Mutating a helical minibinder against a DUF4411 family protein

The starting design is an arginine-rich minibinder of 65 residues that lays two helices against a DUF4411 family protein from Alphaproteobacteria. Every structure and binding outcome here is a model's prediction, and none comes from an assay.

Target sequence: MARYCLDTSWISNPLIEMPPDVHVSLWSKVIEMIRAGHFCWTMEIWEELNGSIHGDVGQCLADCKDECCLEVGKGPWDWERYLTLVEDYRVKYKHFISEYNGNRKGTIGVNDCSIVALGATLCLPVASMERRNTNPSPIRIRIPELCDQEGVAHFDLTELLRNERITL

Starting design: MRRRRLMRRAFLVFLSLVRRARRRYGNGSSSSGSRRSYRRLLYQIYRAVRDFFRRLDRRRRRRRR

A model of the two together, with the target as the first chain:
């Protein structure tokens, strides 16, 4: 049922750059995929989605929350493994996590660790719009590099649409 | 924004408690009853931390709005 672990940036960045009043066909397909249950996310990601994504897409995410949002302690999914992985990532990647003590050069957040841990737990790719670094750097790790380190596939908007054979 | 930042901090606190729980119960040397207790403890901690920070967020908004 779920095919991708949804990071907030996969929705929020295109909303800014390709707004729904102009890019009608794009957002019709995105809503269709959400309602088909192709995306899943954690409660940690839900707090971001609910706070930042508005309009028809935001309502769509809210309507699908009970089916698509994976909550610790509920359902058959391996939430214990998820907690193990996200805690391990918190320690391993602490120097890159911006929530720690004003890490001014941190380039990931704890919620990035959450969605990559979900991807590793479910063996599903992560959908995100974060750009790959062209130069390796300990301070510049982002979701694509975190995915690479943890053996999780990563799809941006175009890559995901191509993988789903969607043309606009 | 302030709510999302607070909830991210709550998750970090929760994860540190997960680490401590894993050290005490997560080695798997105990019976299956202990594993069910461990999973229940993790869920209880998760809910307690989340509920505490949600109450804190509501108090902060009421006092400053």
């Amino acid at each position: 049922m779920a095919r991708y672990c949804l990071d907030t940036s996969w929705i929020s960045n295109p909303l800014i750059e390709m707004p729904p009043d102009v890019h009608v066909s794009l957002w019709s397909k995105v809503i269709e995929m959400i309602r088909a249950g192709h995306f899943c996310w954690t409660m940690e990601i839900w707090e971001e989605l609910n706070g930042s994504i508005h309009g028809d897409v935001g309502q769509c995410l809210a309507d699908c929350k009970d089916e698509c949002c994976l909550e610790v302690g509920k359902g058959p999914w391996d939430w214990e493994r998820y907690l193990t992985l996200v805690e391990d990532y918190r320690v391993k990647y602490k120097h890159f996590i911006s929530e720690y003590n004003g890490n001014r050069k941190g380039t990931i957040g704890v919620n990035d660790c959450s969605i990559v841990a979900l991807g590793a737990t479910l063996c599903l790719p992560v959908a995100s719009m974060e750009r790959r670094n062209t130069n390796p750097s300990p301070i510049r790790i982002r979701i694509p590099e975190l995915c690479d380190q943890e053996g999780v596939a990563h799809f941006d908007l175009t890559e995901l649409l191509r993988n789903e054979r969607i043309t606009l | 924004m302030r709510r999302r930042r607070l909830m991210r901090r709550a998750f970090l606190v929760f994860l540190s408690l997960v680490r401590r729980a894993r050290r005490r119960y997560g080695n798997g040397s105990s019976s299956s009853g202990s594993r069910r207790s461990y999973r229940r403890l993790l869920y209880q901690i998760y809910r307690a931390v989340r509920d505490f920070f949600r109450r804190l967020d509501r108090r902060r908004r009421r006092r400053r709005r």

On binder helix 1, Phe11, Leu12, Phe14 and Leu15 cover a patch that includes target Leu83, Val86, Tyr100 and Val110. Around them, binder Arg3, Arg8, Arg19 and Arg22 form salt bridges with target Glu47, Glu99, Glu87 and Asp88, respectively. On helix 2, binder Leu42 rests against target Trp79 and Leu83, binder Tyr46 hydrogen-bonds to target Glu44, and binder Arg39 and Arg50 pair with target Glu80 and Glu71. Each mutant is made from the running best, initially this design.

The Arg22→Gln mutant is predicted to be a far weaker binder than the running best. In helix 1, Arg22 lies against target Thr84 and forms a salt bridge with target Asp88. With glutamine, the model cannot place the binder confidently. Glutamine is shorter and uncharged, so the loss of that charge pair is a plausible cause. Arg22 stays.

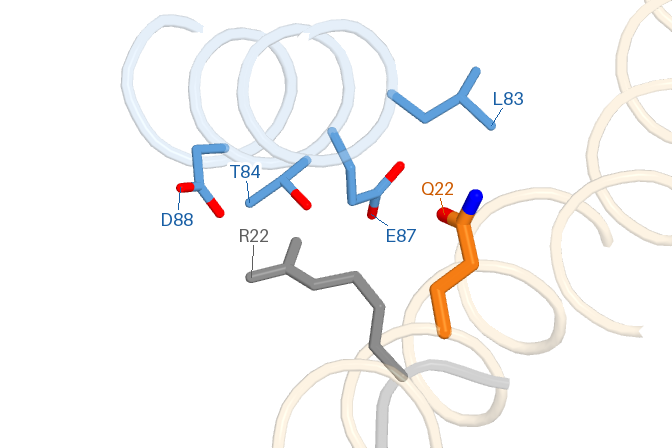
Arg22→Gln, with the old side chain in gray, the new one in orange, and target Leu83, Thr84, Glu87 and Asp88 in blue. Dashes in these pictures mark polar contacts in a single prediction; only those that persist from model to model count as bonds in the text.

Given Ser16→Glu, the model expects improved binding. Serine at this helix 1 position only grazes target Glu87 and Arg90, whereas glutamate reaches Arg90 and forms a salt bridge. The gain probably comes from giving a partner to a basic residue on an otherwise largely acidic surface. This mutant becomes the running best.

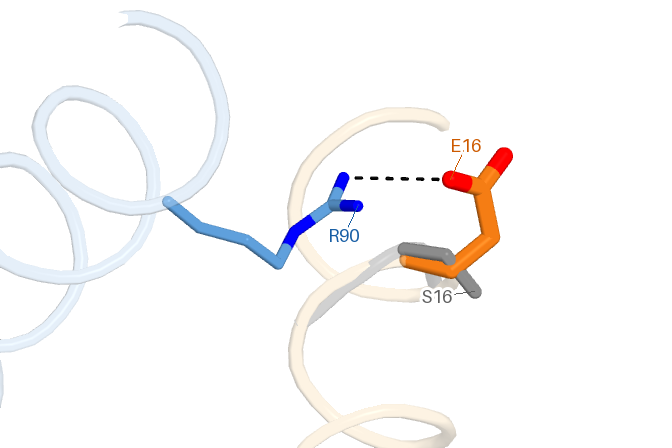
Ser16→Glu beside target Arg90.

Arg8→His, in helix 1, is predicted to strongly disfavor binding. Arg8 pairs with target Glu99 and lies along target Val110 and Asn111, while histidine makes only a hydrogen bond to Glu99. Binder Phe11, Leu12 and Leu15 also lose touch with target Val86, Tyr100 and Arg90, respectively, which suggests that the arginine helps seat the helix's hydrophobic face. The mutation is dropped.

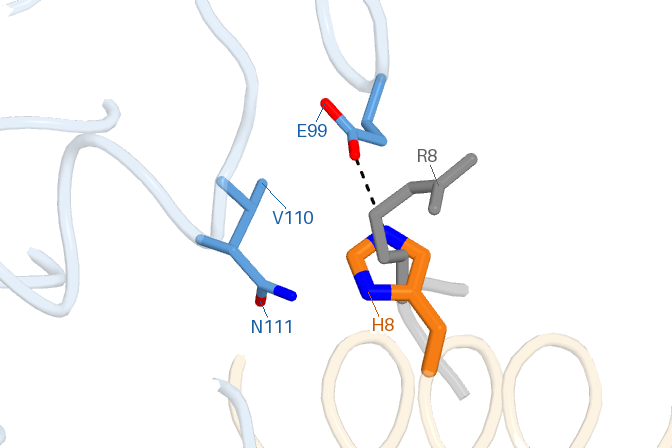
Arg8→His with target Glu99, Val110 and Asn111.

The Glu16→Arg mutant is modelled as a much weaker binder than the running best. It removes the carboxylate that pairs with target Arg90, and no reliable pose emerges. Repulsion from Arg90 would fit the order at this position, with negative glutamate ahead of neutral serine and positive arginine faring badly. Glu16 stays.

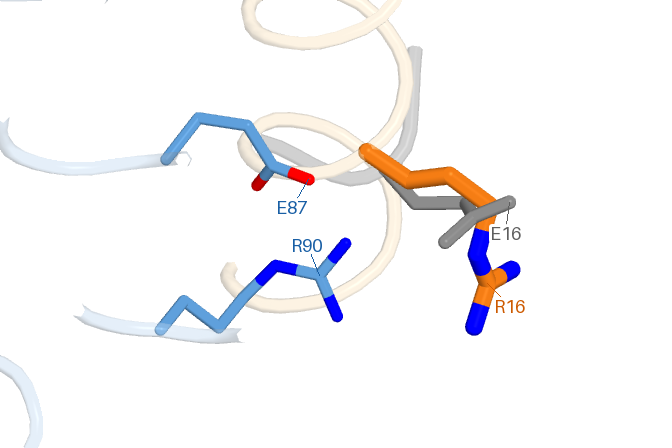
Glu16→Arg, laid onto the earlier design's pose, with target Glu87 and Arg90.

With Arg39→Ser, in helix 2, the model expects diminished binding. Arg39 leans on target Trp79 and forms a salt bridge with target Glu80. Serine still touches Trp79, but the bridge becomes a hydrogen bond, and binder Tyr38 loses its contact with Glu80. A looser hold around that glutamate may explain the decline, and the running best is unchanged.

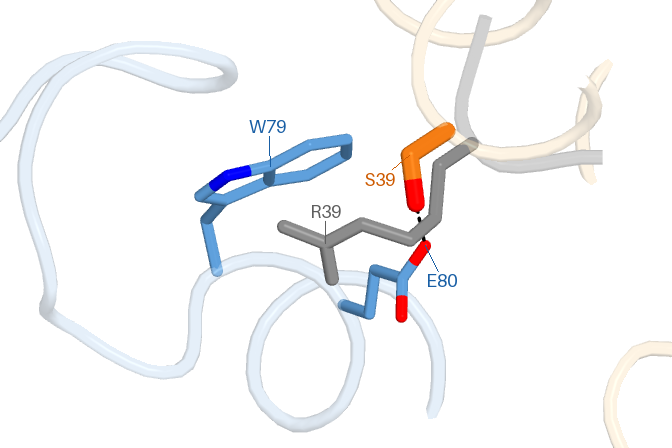
Arg39→Ser with target Trp79 and Glu80.

Arg39→Ile has a roughly neutral influence on predicted binding. Isoleucine keeps the contact with target Trp79 and gives up the bridge to target Glu80, but binder Arg36 now touches Trp79 and pairs with Glu80. Elsewhere, binder Arg3 and Arg4 let go of target Glu47, binder Tyr38 leaves Glu80, and binder Glu16 comes close to the like charge of target Glu87. The neighboring arginine may offset these costs by taking over the old role of Arg39. The mutation is not carried forward.

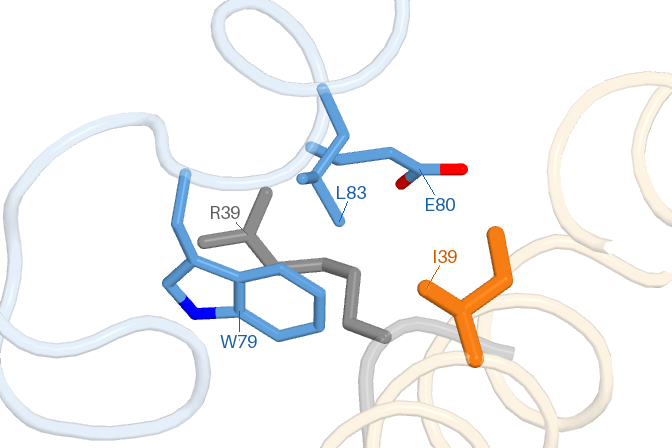
Arg39→Ile, with the old binder laid onto the new pose, beside target Trp79, Glu80 and Leu83.

The Arg8→Met mutant is computed to bind far more weakly than the running best. Methionine is long and flexible enough that it might lie along target Val110 and Asn111 as arginine does, but it has no charge for target Glu99. The model finds no dependable placement, which suggests that a long side chain alone is not enough. Arg8 stays.

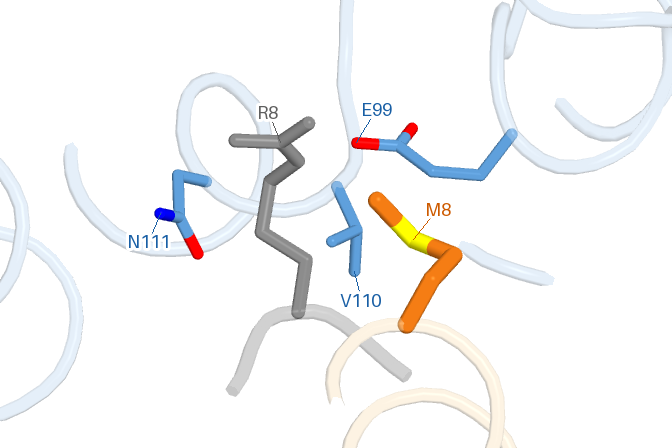
Arg8→Met, laid onto the earlier design's pose, with target Glu99, Val110 and Asn111.

Given Arg19→Asn, the model expects sharply diminished binding. In helix 1, Arg19 rests on target Glu87 and forms a salt bridge with it, while sitting near the like charge of target Arg90. With asparagine, the pose is uncertain. The lost bridge could matter, but asparagine is also a poor helix former, and this mutant cannot separate the two effects. It is set aside.

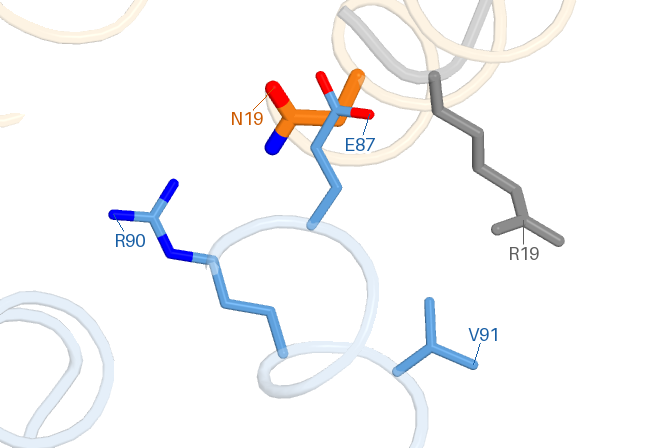
Arg19→Asn with target Glu87, Arg90 and Val91.

Arg22→Asn heavily disfavors binding in the prediction. The arginine that meets target Thr84 and Asp88 gives way to a short neutral amide, and the model no longer settles on a convincing complex. Since glutamine fares the same way, this position seems to need reach, positive charge or both. Arg22 is retained.

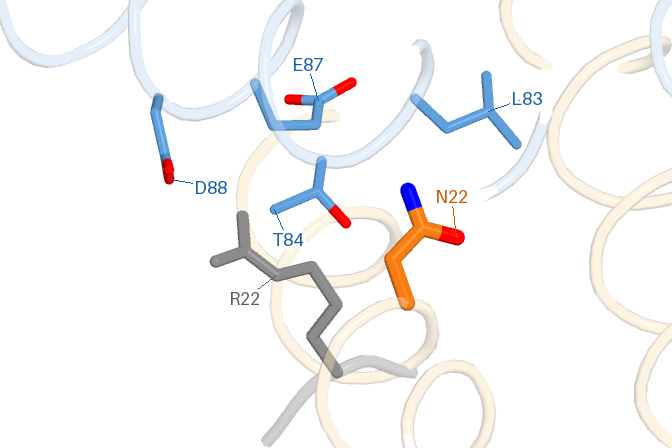
Arg22→Asn with target Leu83, Thr84, Glu87 and Asp88.

The Arg8→Ile mutant is predicted to be a far weaker binder than the running best. Branched, nonpolar isoleucine cannot replace the salt bridge to target Glu99, and the binder has no trustworthy placement. Histidine, methionine and isoleucine all lack arginine's combination of a firm positive charge and a long stem to lay against target Val110 and Asn111, which is probably what this site favors. The mutation is dropped.

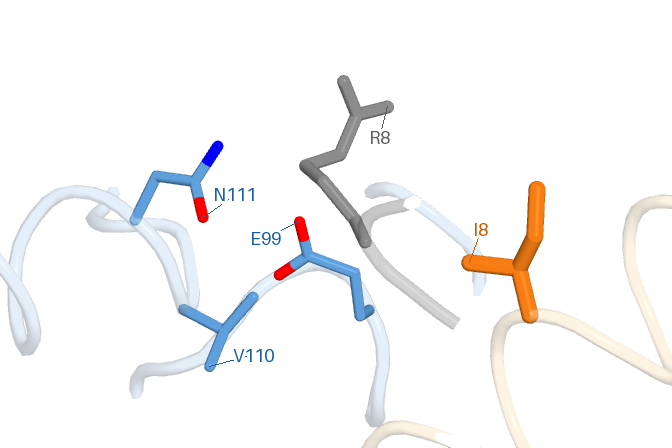
Arg8→Ile, laid onto the earlier design's pose, with target Glu99, Val110 and Asn111.

Given Arg4→Gln, the model expects essentially unaltered binding. Near the start of helix 1, Arg4 touches target Glu47 and Glu48 without forming a salt bridge. Glutamine keeps the Glu48 contact and hydrogen-bonds to target Ser52, which looks like an even trade. The running best keeps Arg4.

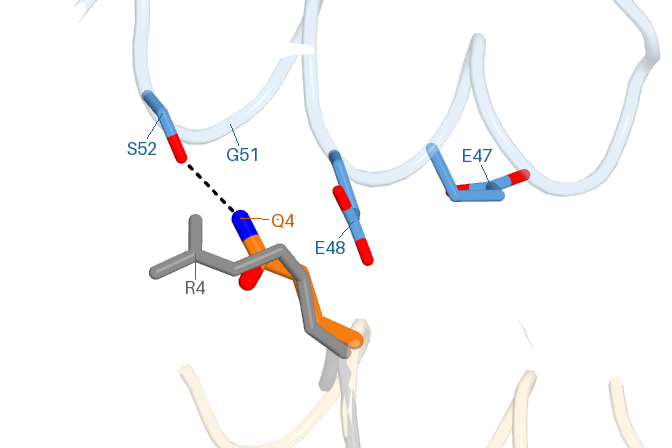
Arg4→Gln with target Glu47, Glu48, Gly51 and Ser52.

Arg39→His is computed to strongly disfavor binding. The arginine's contacts with target Trp79 and Glu80 give way to a pose too uncertain to read. Histidine is mostly uncharged, but so are serine and isoleucine, so charge loss alone cannot explain the size of the drop. What matters may be whether the helix can settle so that a neighbor pairs with Glu80. Arg39 stays.

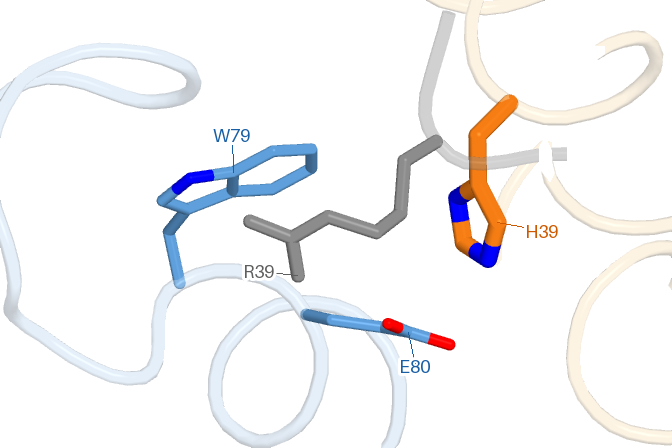
Arg39→His, laid onto the earlier design's pose, with target Trp79 and Glu80.

The Tyr43→Val mutant is predicted to be a stronger binder than the running best. In helix 2, Tyr43 sits against Val72 and Gly73 in a target loop. Valine keeps Gly73 and exchanges Val72 for target Trp79, while binder Arg4 loses its contact with target Glu47. A compact nonpolar side chain may fit more snugly between the loop and the tryptophan ring. This mutant, carrying Glu16 and Val43, becomes the running best.

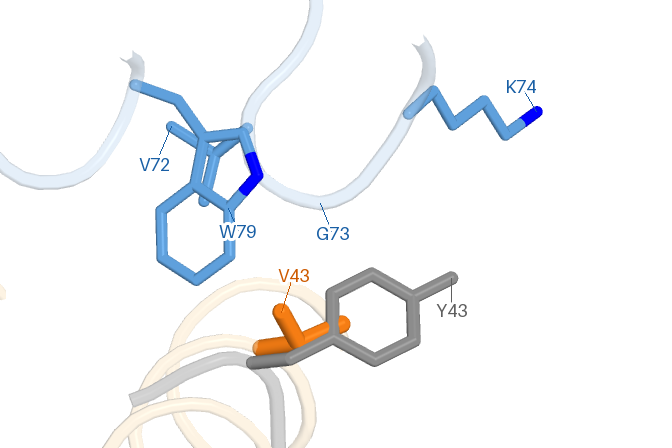
Tyr43→Val with target Val72, Gly73, Lys74 and Trp79.

With Ser32→Glu, the model expects greatly diminished binding. Neither residue makes a steady contact with the target from this position early in helix 2, yet the binder adopts a different pose. The contacts do not explain the result. Ser32 stays.

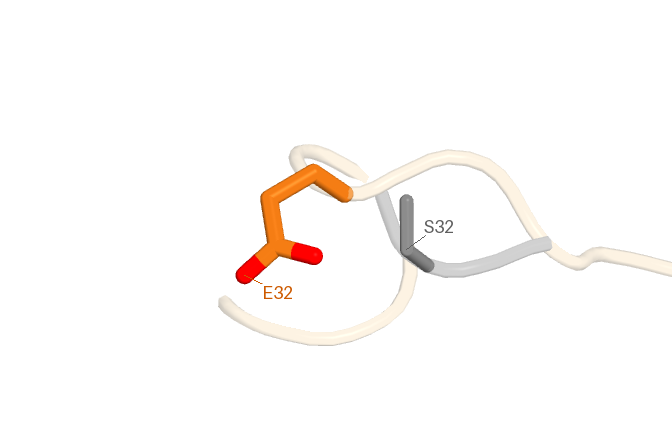
Ser32→Glu, with no target residue close enough to be drawn.

Arg19→Ala has about no influence on predicted binding. Alanine still touches target Glu87, though the salt bridge is gone, so that bridge appears dispensable in this design. Alanine favors helices, which may be why it is tolerated where asparagine is not, although the asparagine mutant also differs in having Tyr43. The mutation is not carried forward.

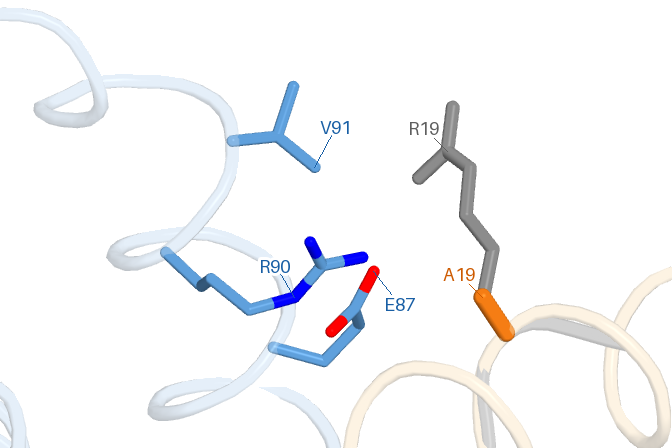
Arg19→Ala with target Glu87, Arg90 and Val91.

The Arg4→Gln mutant, now made with Val43 present, is modelled as a far weaker binder than the running best. Here Arg4 rests against target Glu48. With glutamine the binder sits differently, and the new side chain only brushes target Tyr100, Asn101 and Gly102. The modest contact lost does not explain so large a change, but the contrast with the earlier neutral result warns that tolerance may not transfer between designs. Arg4 stays.

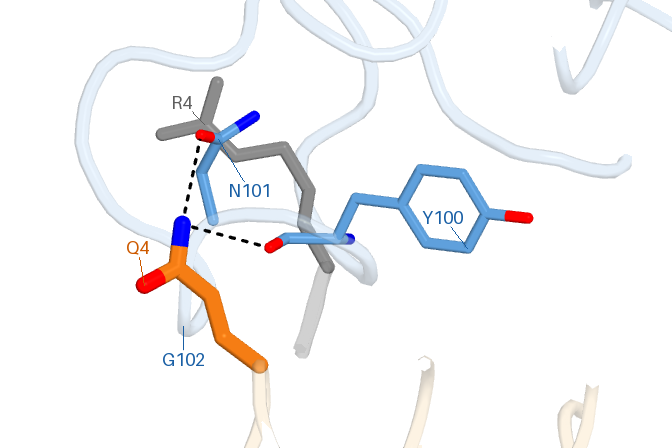
Arg4→Gln, with the old binder laid onto the new pose, beside target Tyr100, Asn101 and Gly102.

The best design overall carries Ser16→Glu and Tyr43→Val. Its predicted binding is far better than that of the starting design, and its interface is modelled with confidence.

Final design: MRRRRLMRRAFLVFLELVRRARRRYGNGSSSSGSRRSYRRLLVQIYRAVRDFFRRLDRRRRRRRR

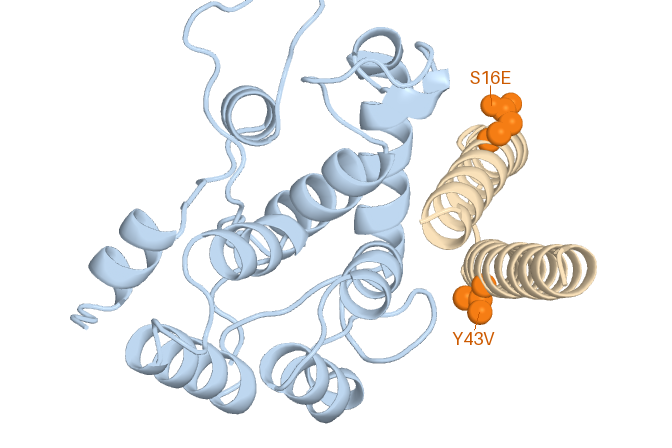
The whole final complex, with the target in pale blue, the binder in pale orange, and binder Glu16 and Val43 as orange spheres.

Against this target, the predictions favor a hydrophobic center ringed by matched charges. Binder Phe11, Leu12, Phe14, Leu15 and Leu42 cover the surface around target Trp79, Leu83, Val86 and Val110, and binder Tyr46 hydrogen-bonds to target Glu44. None of these is mutated here, so their importance is inferred from contacts alone. At binder position 43, compact valine beside target Trp79 is preferred to tyrosine.

Around that center, the predictions favor arginine at binder positions 8 and 22, facing target Glu99 and Asp88, and glutamate at position 16, facing target Arg90. Target Glu80 appears to want an arginine partner, supplied by binder Arg39 or a neighbor, while binder position 19 accepts either arginine or alanine. The binder changes to avoid are neutral replacements at 8 and 22, a positive charge at 16, asparagine at 19, and serine or histidine at 39. With Val43 in place, the predictions also favor keeping Arg4 and Ser32, since glutamine at 4 or glutamate at 32 alters the pose despite the little direct contact these positions make.